Mutating a nanobody against a Pseudomonas ribosomal subunit interface protein

The target was a ribosomal subunit interface protein from Pseudomonas, or possibly one domain of it: MQVLVNSDNHIDTSSSQASGIREHVQHKLQRFEDHLTRIELHLSDENGHKGGQDKRCQIEARPKGRDPVSVSHQAETLNQAIEGAMDKLGTVLERAVARTRVH

The starting binder was a nanobody of 124 residues: QVQLVESGGGLVQAGGSLRLSCAASERTDNFWAMGWFRQAPGKEREFVAAINWVRGSTDYADSVKGRFTISRDNNKNTISLQMNSLKPEDTAVYYCAARYSEGGGLRRGRADHWGQGTQVTVSS

The predicted pose of the binder on its target:
């Protein structure tokens, strides 16, 4: 399973922070490792609206032999946006795996 | 290079209070978690308290629950440890720690950065 982290012009992610994000994603999605080829995170700063939830994480996951799935989450901090998006992705992947193997 | 600098240590009588601070060289919410450890002479470094920026949750060692409070300053690069009802067994060097990932866990002693430490001495 390959994990890619991409950020837009408004987010400065250090190499140490990017490595930490990849480690966390791999750990959190470890149970799906045999079902996925690629996870790609797109990190952005959605400034310009009132409110404090201006960080966004979009995740595209590529299951083996299936169409990609995509989720997103917006939050006050980058790490909160990442965690929220990963929670949503976990739910989507659990449903997909359950339908294939149990049904 | 990220630096963590502790302050607020010192000598205090049993039953007293101290507040430790840890200043980070970057925003604290760039980390997944930050926390405090301590090491008494001749003992292994042990977990004291942690705060998770993502869930907003706190975690404490059983020996300090109800006496110590970890907190963050949302507008600064600082976390604090309020230590109340101090006991002689709380005497140690206190270290700040920070981690970019929750995998392995700060509670288990995995940190990306450690501070230099600040001495806390509690007299009877």
């Amino acid at each position: 399973m390959q994990v890619l982290v991409n950020s837009d012009n408004h987010i400065d992610t250090s190499s140490s922070q990017a490595s930490g994000i990849r480690e966390h994603v791999q750990h959190k999605l470890q149970r799906f490792e045999d079902h996925l080829t690629r996870i790609e995170l797109h990190l952005s700063d959605e400034n310009g609206h009132k409110g404090g939830q201006d960080k966004r994480c979009q995740i595209e996951a590529r299951p083996k032999g299936r169409d990609p799935v995509s989720v997103s989450h917006q939050a006050e901090t980058l790490n909160q946006a990442i965690e929220g998006a990963m929670d949503k992705l976990g739910t989507v992947l659990e449903r997909a795996v359950a339908r294939t193997r149990v049904h | 290079q990220v630096q963590l600098v502790e302050s607020g240590g010192g000598l205090v009588q049993a039953g007293g209070s101290l507040r430790l601070s840890c200043a980070a060289s970057e925003r604290t919410d760039n980390f997944w978690a930050m926390g405090w450890f301590r090491q008494a002479p001749g003992k292994e470094r042990e977990f004291v308290a942690a705060i998770n920026w993502v869930r907003g949750s706190t975690d404490y060692a059983d020996s300090v629950k109800g006496r110590f409070t970890i907190s963050r300053d949302n507008n600064k690069n600082t976390i604090s440890l309020q230590m109340n009802s101090l006991k002689p067994e709380d005497t140690a060097v206190y270290y700040c720690a920070a981690r970019y990932s929750e995998g392995g866990g700060l509670r288990r002693g995995r940190a990306d950065h450690w501070g230099q430490g600040t001495q806390v001495t509690v007299s009877s």

The site was mostly helical, taking in target residues from S16 to K28 and from T77 to D87. The binder's CDR1 and CDR2 loops lay mainly against the second stretch, and its CDR3 mainly against the first. Numbering is sequential along each chain and follows no antibody scheme. All structures and effects on binding were computed, not measured. Each candidate was made from, and compared with, the best design so far, called the parent sequence.

The binder mutations Y100M and S101R likely made the first candidate a far looser binder than the parent sequence. In CDR3, Y100 had rested against target S16 and Q17, and S101 against target G20 and E23. The candidate had no reliably predicted position on the target. Losing the ring or crowding G20 with a long arginine could each have been responsible.

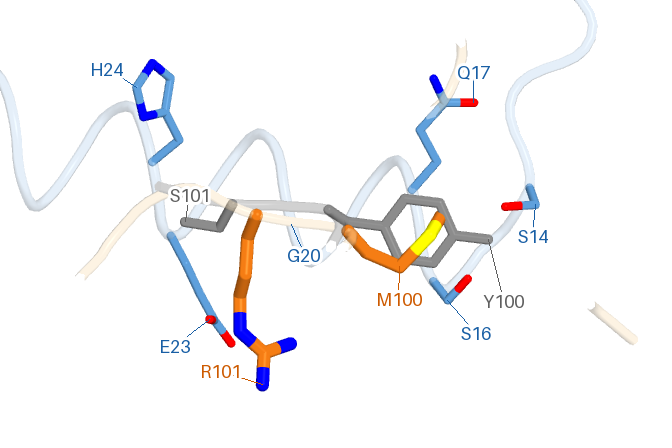
Y100M and S101R near target S16, Q17, G20 and E23, with old side chains gray, new ones orange and target residues blue. These views use one predicted model apiece and draw its polar contacts as dashes; some don't hold up in repeat predictions, and the text doesn't count them.

On the prediction for T28I, binding would be about the same. Neither threonine nor isoleucine at this CDR1 position kept in contact with the target, and the parent sequence was retained.

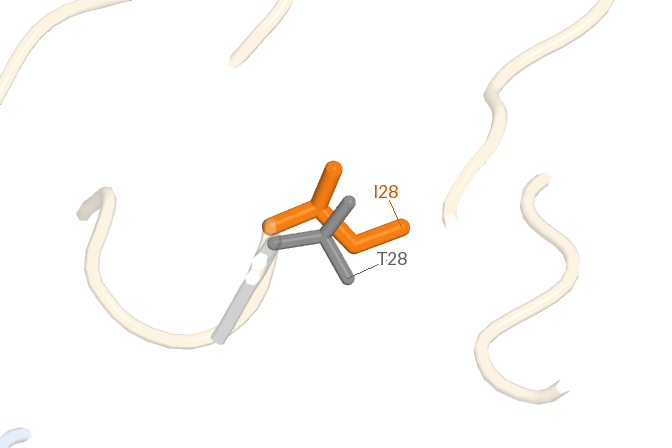
T28I, with no target residue close enough to draw.

For F31D, the computed verdict was strongly unfavorable. F31, in CDR1, had made a backbone hydrogen bond to target N79, and the candidate could not be placed with confidence. Aspartate has the same backbone groups, so the phenyl ring may have been holding the loop in shape.

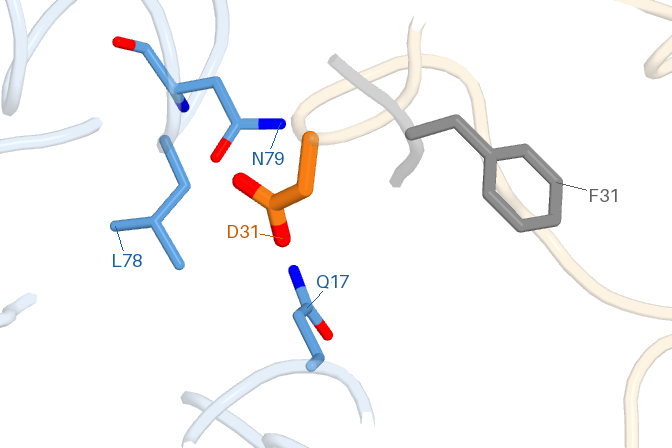
F31D laid onto the parent pose, near target Q17, L78 and N79.

W32T with E102N likely loosened binding greatly. W32 of CDR1 had lain against target H24, N79 and E83, while E102 of CDR3 sat near the like charge of E83. No dependable complex emerged. Removing that repulsion should have been tolerable, which cast suspicion on the loss of the large ring, although the mutations were not separated.

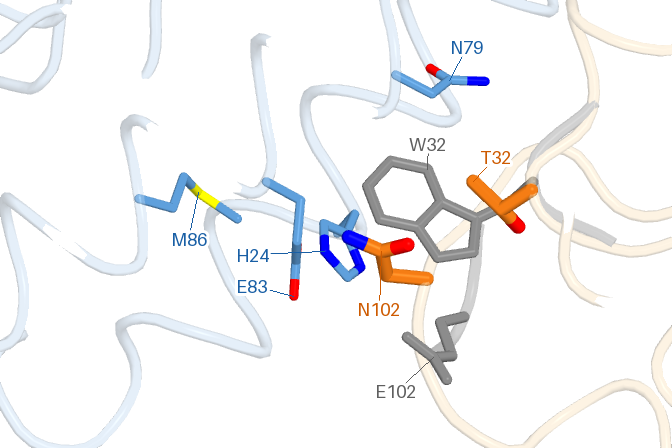
W32T and E102N laid onto the parent pose, near target H24, N79 and E83.

W32Q with V54N was predicted to make binding much weaker. V54, in CDR2, had joined W32 in covering target N79 and E83, and with both replaced the binding mode became uncertain. Polar amides were plausibly poor substitutes for this hydrophobic surface, since burying them carries a cost.

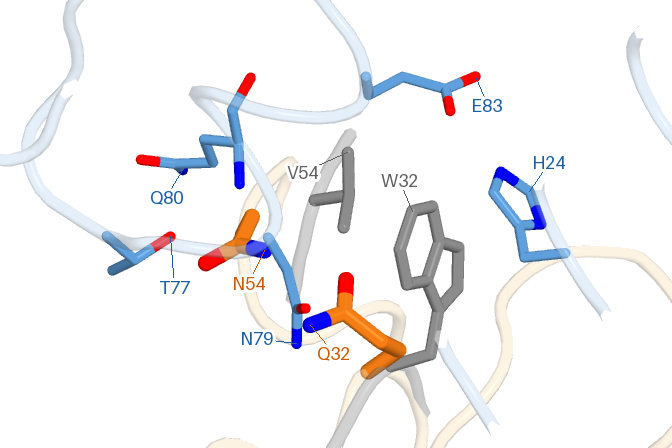
W32Q and V54N laid onto the parent pose, near target H24, N79, Q80 and E83.

The computed verdict on N30L was unfavorable. Leucine at this CDR1 position reached target Q17 and L78, but the backbone hydrogen bond from N30 to target N79 disappeared, and binder D29 bonded to the N79 backbone instead. The loop appeared to have shifted in a way that the added packing did not repay.

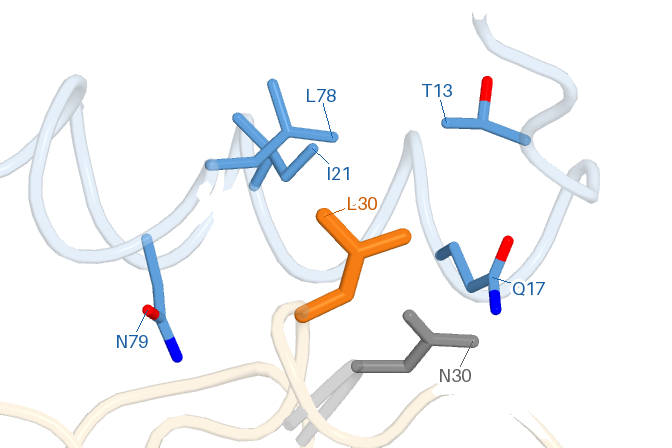
N30L near target Q17, L78 and N79.

E102H with G104S likely gave a tighter binder, and this candidate became the parent sequence. In place of a glutamate close to the negative charge of target E83, H102 hydrogen-bonded to target E23 and nestled against E23, H24 and H27. S104 just grazed H27, where glycine had made no lasting contact. Relief of repulsion and new packing offered a reasonable explanation, though neither CDR3 mutation was tested alone.

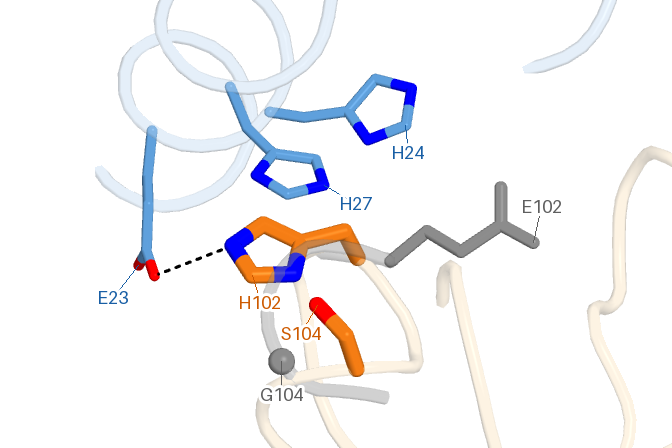
E102H and G104S near target E23, H24 and H27.

With R55H and Y100H, predicted binding was much weaker. R55, in CDR2, had formed salt bridges with target E83 and D87, despite lying near the positive K28. The shorter, mostly neutral histidine kept only packing and a hydrogen bond with E83. H100 gave up target S16 and Q17 for glancing contact with G20 and I21, and binder N30 lost its bond to N79. Both ends of the interface had been disturbed.

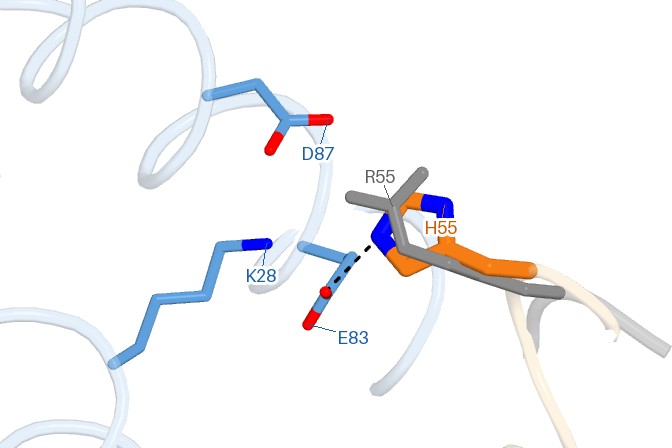
R55H near target K28, E83 and D87.

For Y100R alone, the modelled verdict was strongly unfavorable. Tyrosine's contacts with target S16 and Q17 gave way to a complex with no settled arrangement. A flexible, charged side chain apparently could not stand in for a flat ring against this helix.

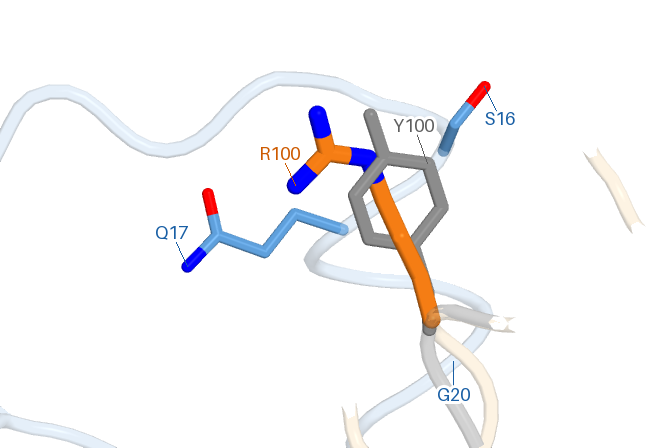
Y100R laid onto the parent pose, near target S16, Q17 and G20.

W32F with R108D likely made a far looser binder. In this parent sequence W32 touched target H24, N79, I82 and E83, whereas R108 of CDR3 had no persistent target contact. The candidate could not be positioned reliably, and this comparison could not distinguish the smaller ring from the reversed charge as the cause.

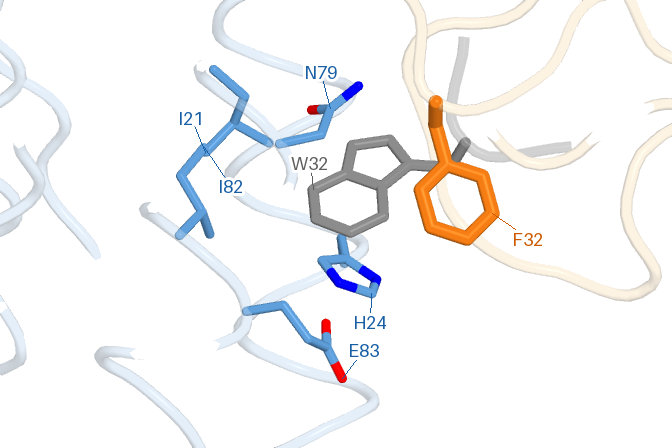
W32F near target I21, H24, N79, I82 and E83.

D29N with R99N was expected to weaken binding severely. D29 of CDR1 had leaned on target T77 and made a backbone hydrogen bond to N79, while R99 of CDR3 had a salt bridge with target E23. No convincing complex was obtained. Asparagine cannot replace that salt bridge, a plausible cause, but the change at position 29 may also have mattered.

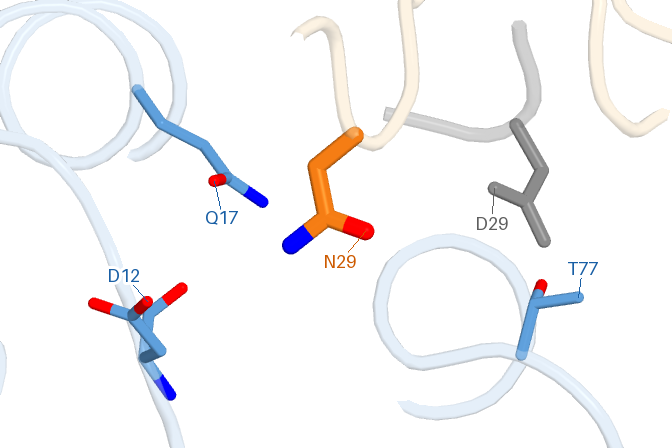
D29N laid onto the parent pose, near target D12, Q17 and T77.

For W32F on its own, the computed verdict was favorable, and the mutation was carried forward. Phenylalanine met the same target residues as tryptophan, H24, N79, I82 and E83, while binder R55 stopped packing against E83 but kept its salt bridges. The smaller ring may simply have fitted better. This result also implicated R108D in the earlier pairing, perhaps through loop shape or through negative charge brought toward an acidic site.

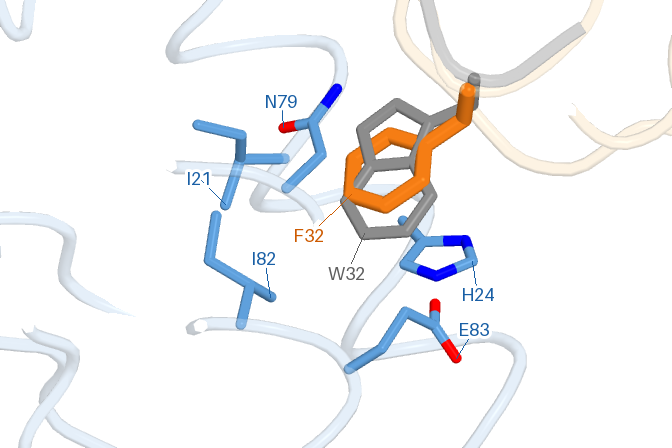
W32F near target I21, H24, N79, I82 and E83.

R55P with Y100G likely loosened binding greatly. Proline could not supply arginine's salt bridges to target E83 and D87, and glycine left no side chain to cover S16 and Q17. The candidate's placement was uncertain, and either loss, or the altered backbone flexibility, might have accounted for it.

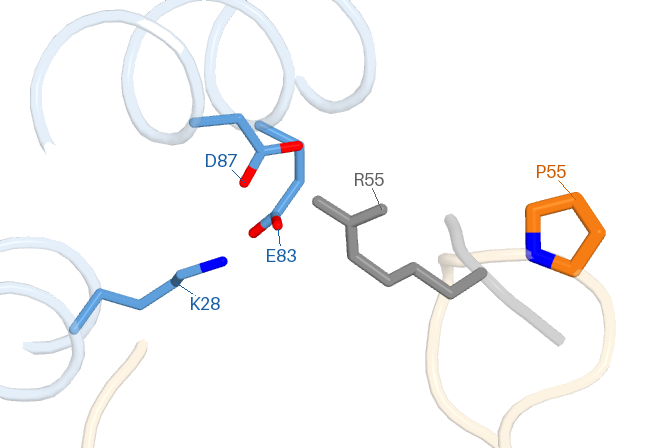
R55P laid onto the parent pose, near target K28, E83 and D87.

On the prediction for G103L with G105S, binding would be stronger, and both entered the parent sequence. Neither CDR3 glycine had held a target contact. L103 made none either, and S105 only brushed target E23. Elsewhere, binder F32 gained contact with target I21, and H102 lost its hydrogen bond to E23. The contacts gave no clear explanation, although replacing glycines may have steadied the loop.

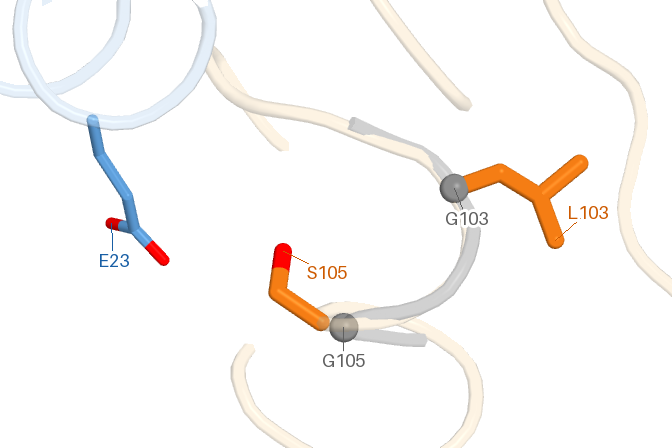
G103L and G105S near target E23.

The computed verdict on T28I with W53L was favorable, and both were kept. Neither position, in CDR1 and CDR2 respectively, contacted the target consistently before or after, so the contacts did not explain the gain. T28I had been neutral in an earlier parent sequence, which hinted at W53L or the combination without settling the matter.

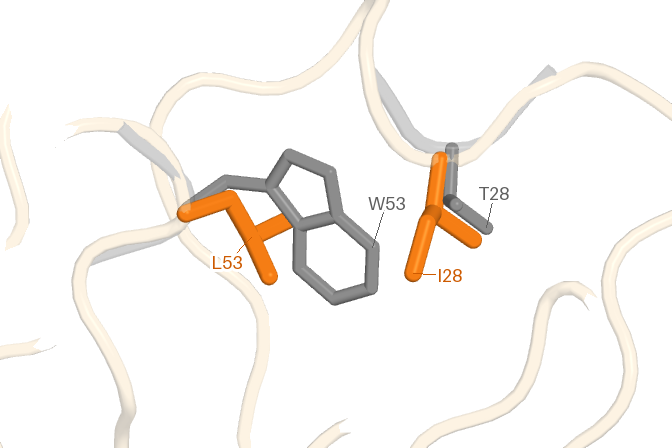
T28I and W53L, with no target residue close enough to draw.

S104F likely left the binder neither tighter nor looser, and it was not adopted. Phenylalanine packed against target H27, which serine had only skimmed. Extra contact at this edge of the site seemed to be worth little.

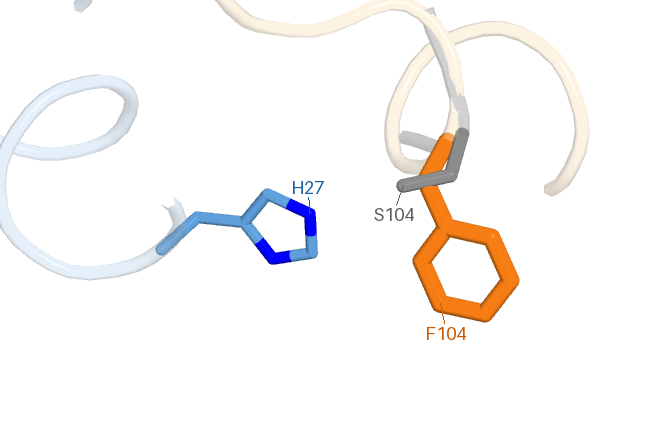
S104F near target H27.

Y100Q was predicted to make binding much weaker. Glutamine still touched target Q17 but no longer S16, and neighboring binder S101 came away from target E23. Since neutral glutamine fared poorly, as charged arginine had, the missing ring seemed a likelier cause than charge.

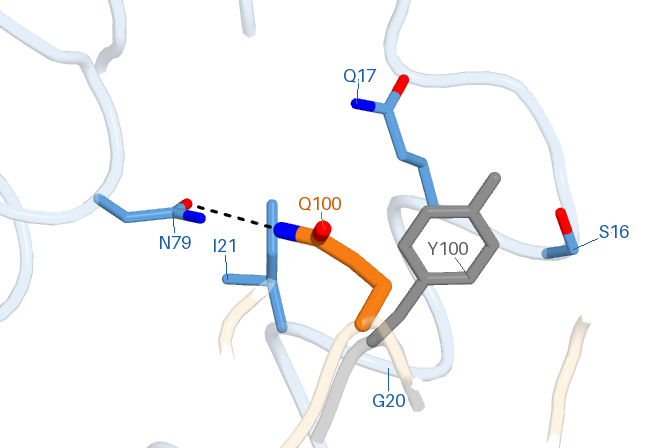
Y100Q near target S16, Q17, G20 and I21.

For Y100Q with S104G, the modelled verdict was strongly unfavorable. The mutations removed the ring beside target S16 and Q17 and the serine that grazed H27, and no trustworthy pose resulted. Y100Q alone had already caused a large predicted loss, so little could be concluded about restoring glycine.

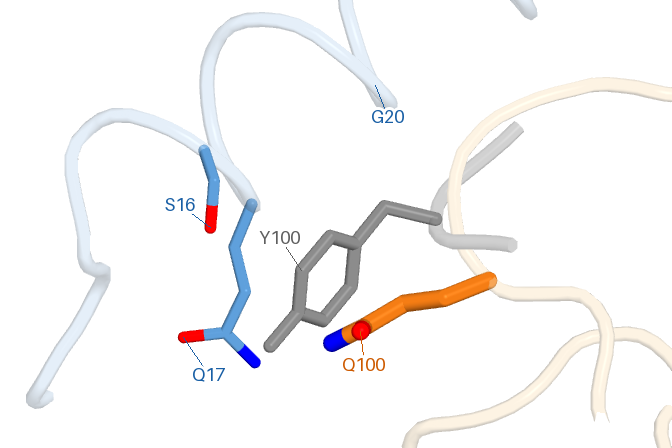
Y100Q near target S16, Q17 and G20.

N30F with R55K likely gave a looser binder. F30 behaved like the earlier leucine, touching target Q17 and L78 and losing the backbone hydrogen bond to N79, while binder D29 gained a bond to the N79 backbone. K55 kept the salt bridge to target E83 and remained near K28, but no longer engaged D87, perhaps because lysine lacks arginine's broad charged group. Either mutation could have contributed.

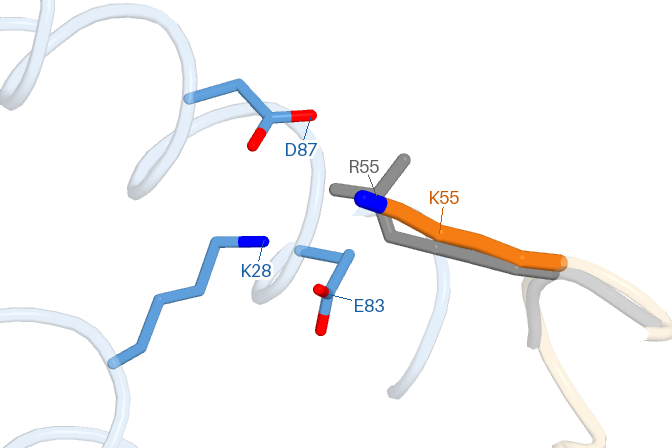
R55K near target K28, E83 and D87.

The best design overall carried T28I, W32F, W53L, E102H, G103L, G104S and G105S. It had a confidently modelled interface and was predicted to bind far better than the starting nanobody.

Its sequence was: QVQLVESGGGLVQAGGSLRLSCAASERIDNFFAMGWFRQAPGKEREFVAAINLVRGSTDYADSVKGRFTISRDNNKNTISLQMNSLKPEDTAVYYCAARYSHLSSLRRGRADHWGQGTQVTVSS

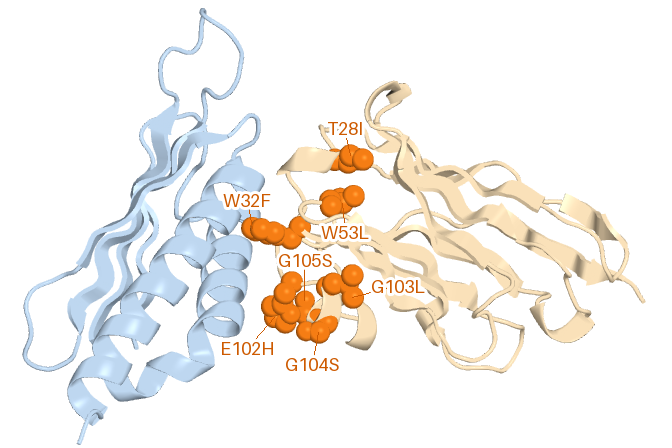
The final complex, with the target pale blue, the binder pale orange and side chains that differ from the start as orange spheres.

Taken together, the predictions favored aromatic residues against the target's helices. Binder position 100 did best with tyrosine on target S16 and Q17, with a small serine beside it at 101 against G20. Position 32 preferred phenylalanine to tryptophan against target H24, N79 and I82, with V54 covering N79, Q80 and E83. Binder D29, N30 and F31 held target N79 through backbone hydrogen bonds, and the side chains at 30 and 31 were best left alone.

The favored designs also answered the target's acidic residues with arginines, R55 for E83 and D87, and R99 and R110 for E23, although none was tested by a single mutation. They had histidine in place of glutamate at 102, lying against target E23, H24 and H27, and fewer glycines in the CDR3 residues that followed. The predictions argued against losing the ring at 100, placing large hydrophobic residues at 30, and introducing aspartate at 31 or 108. Combinations that put polar residues at 32 or removed R55 or R99 were also disfavored.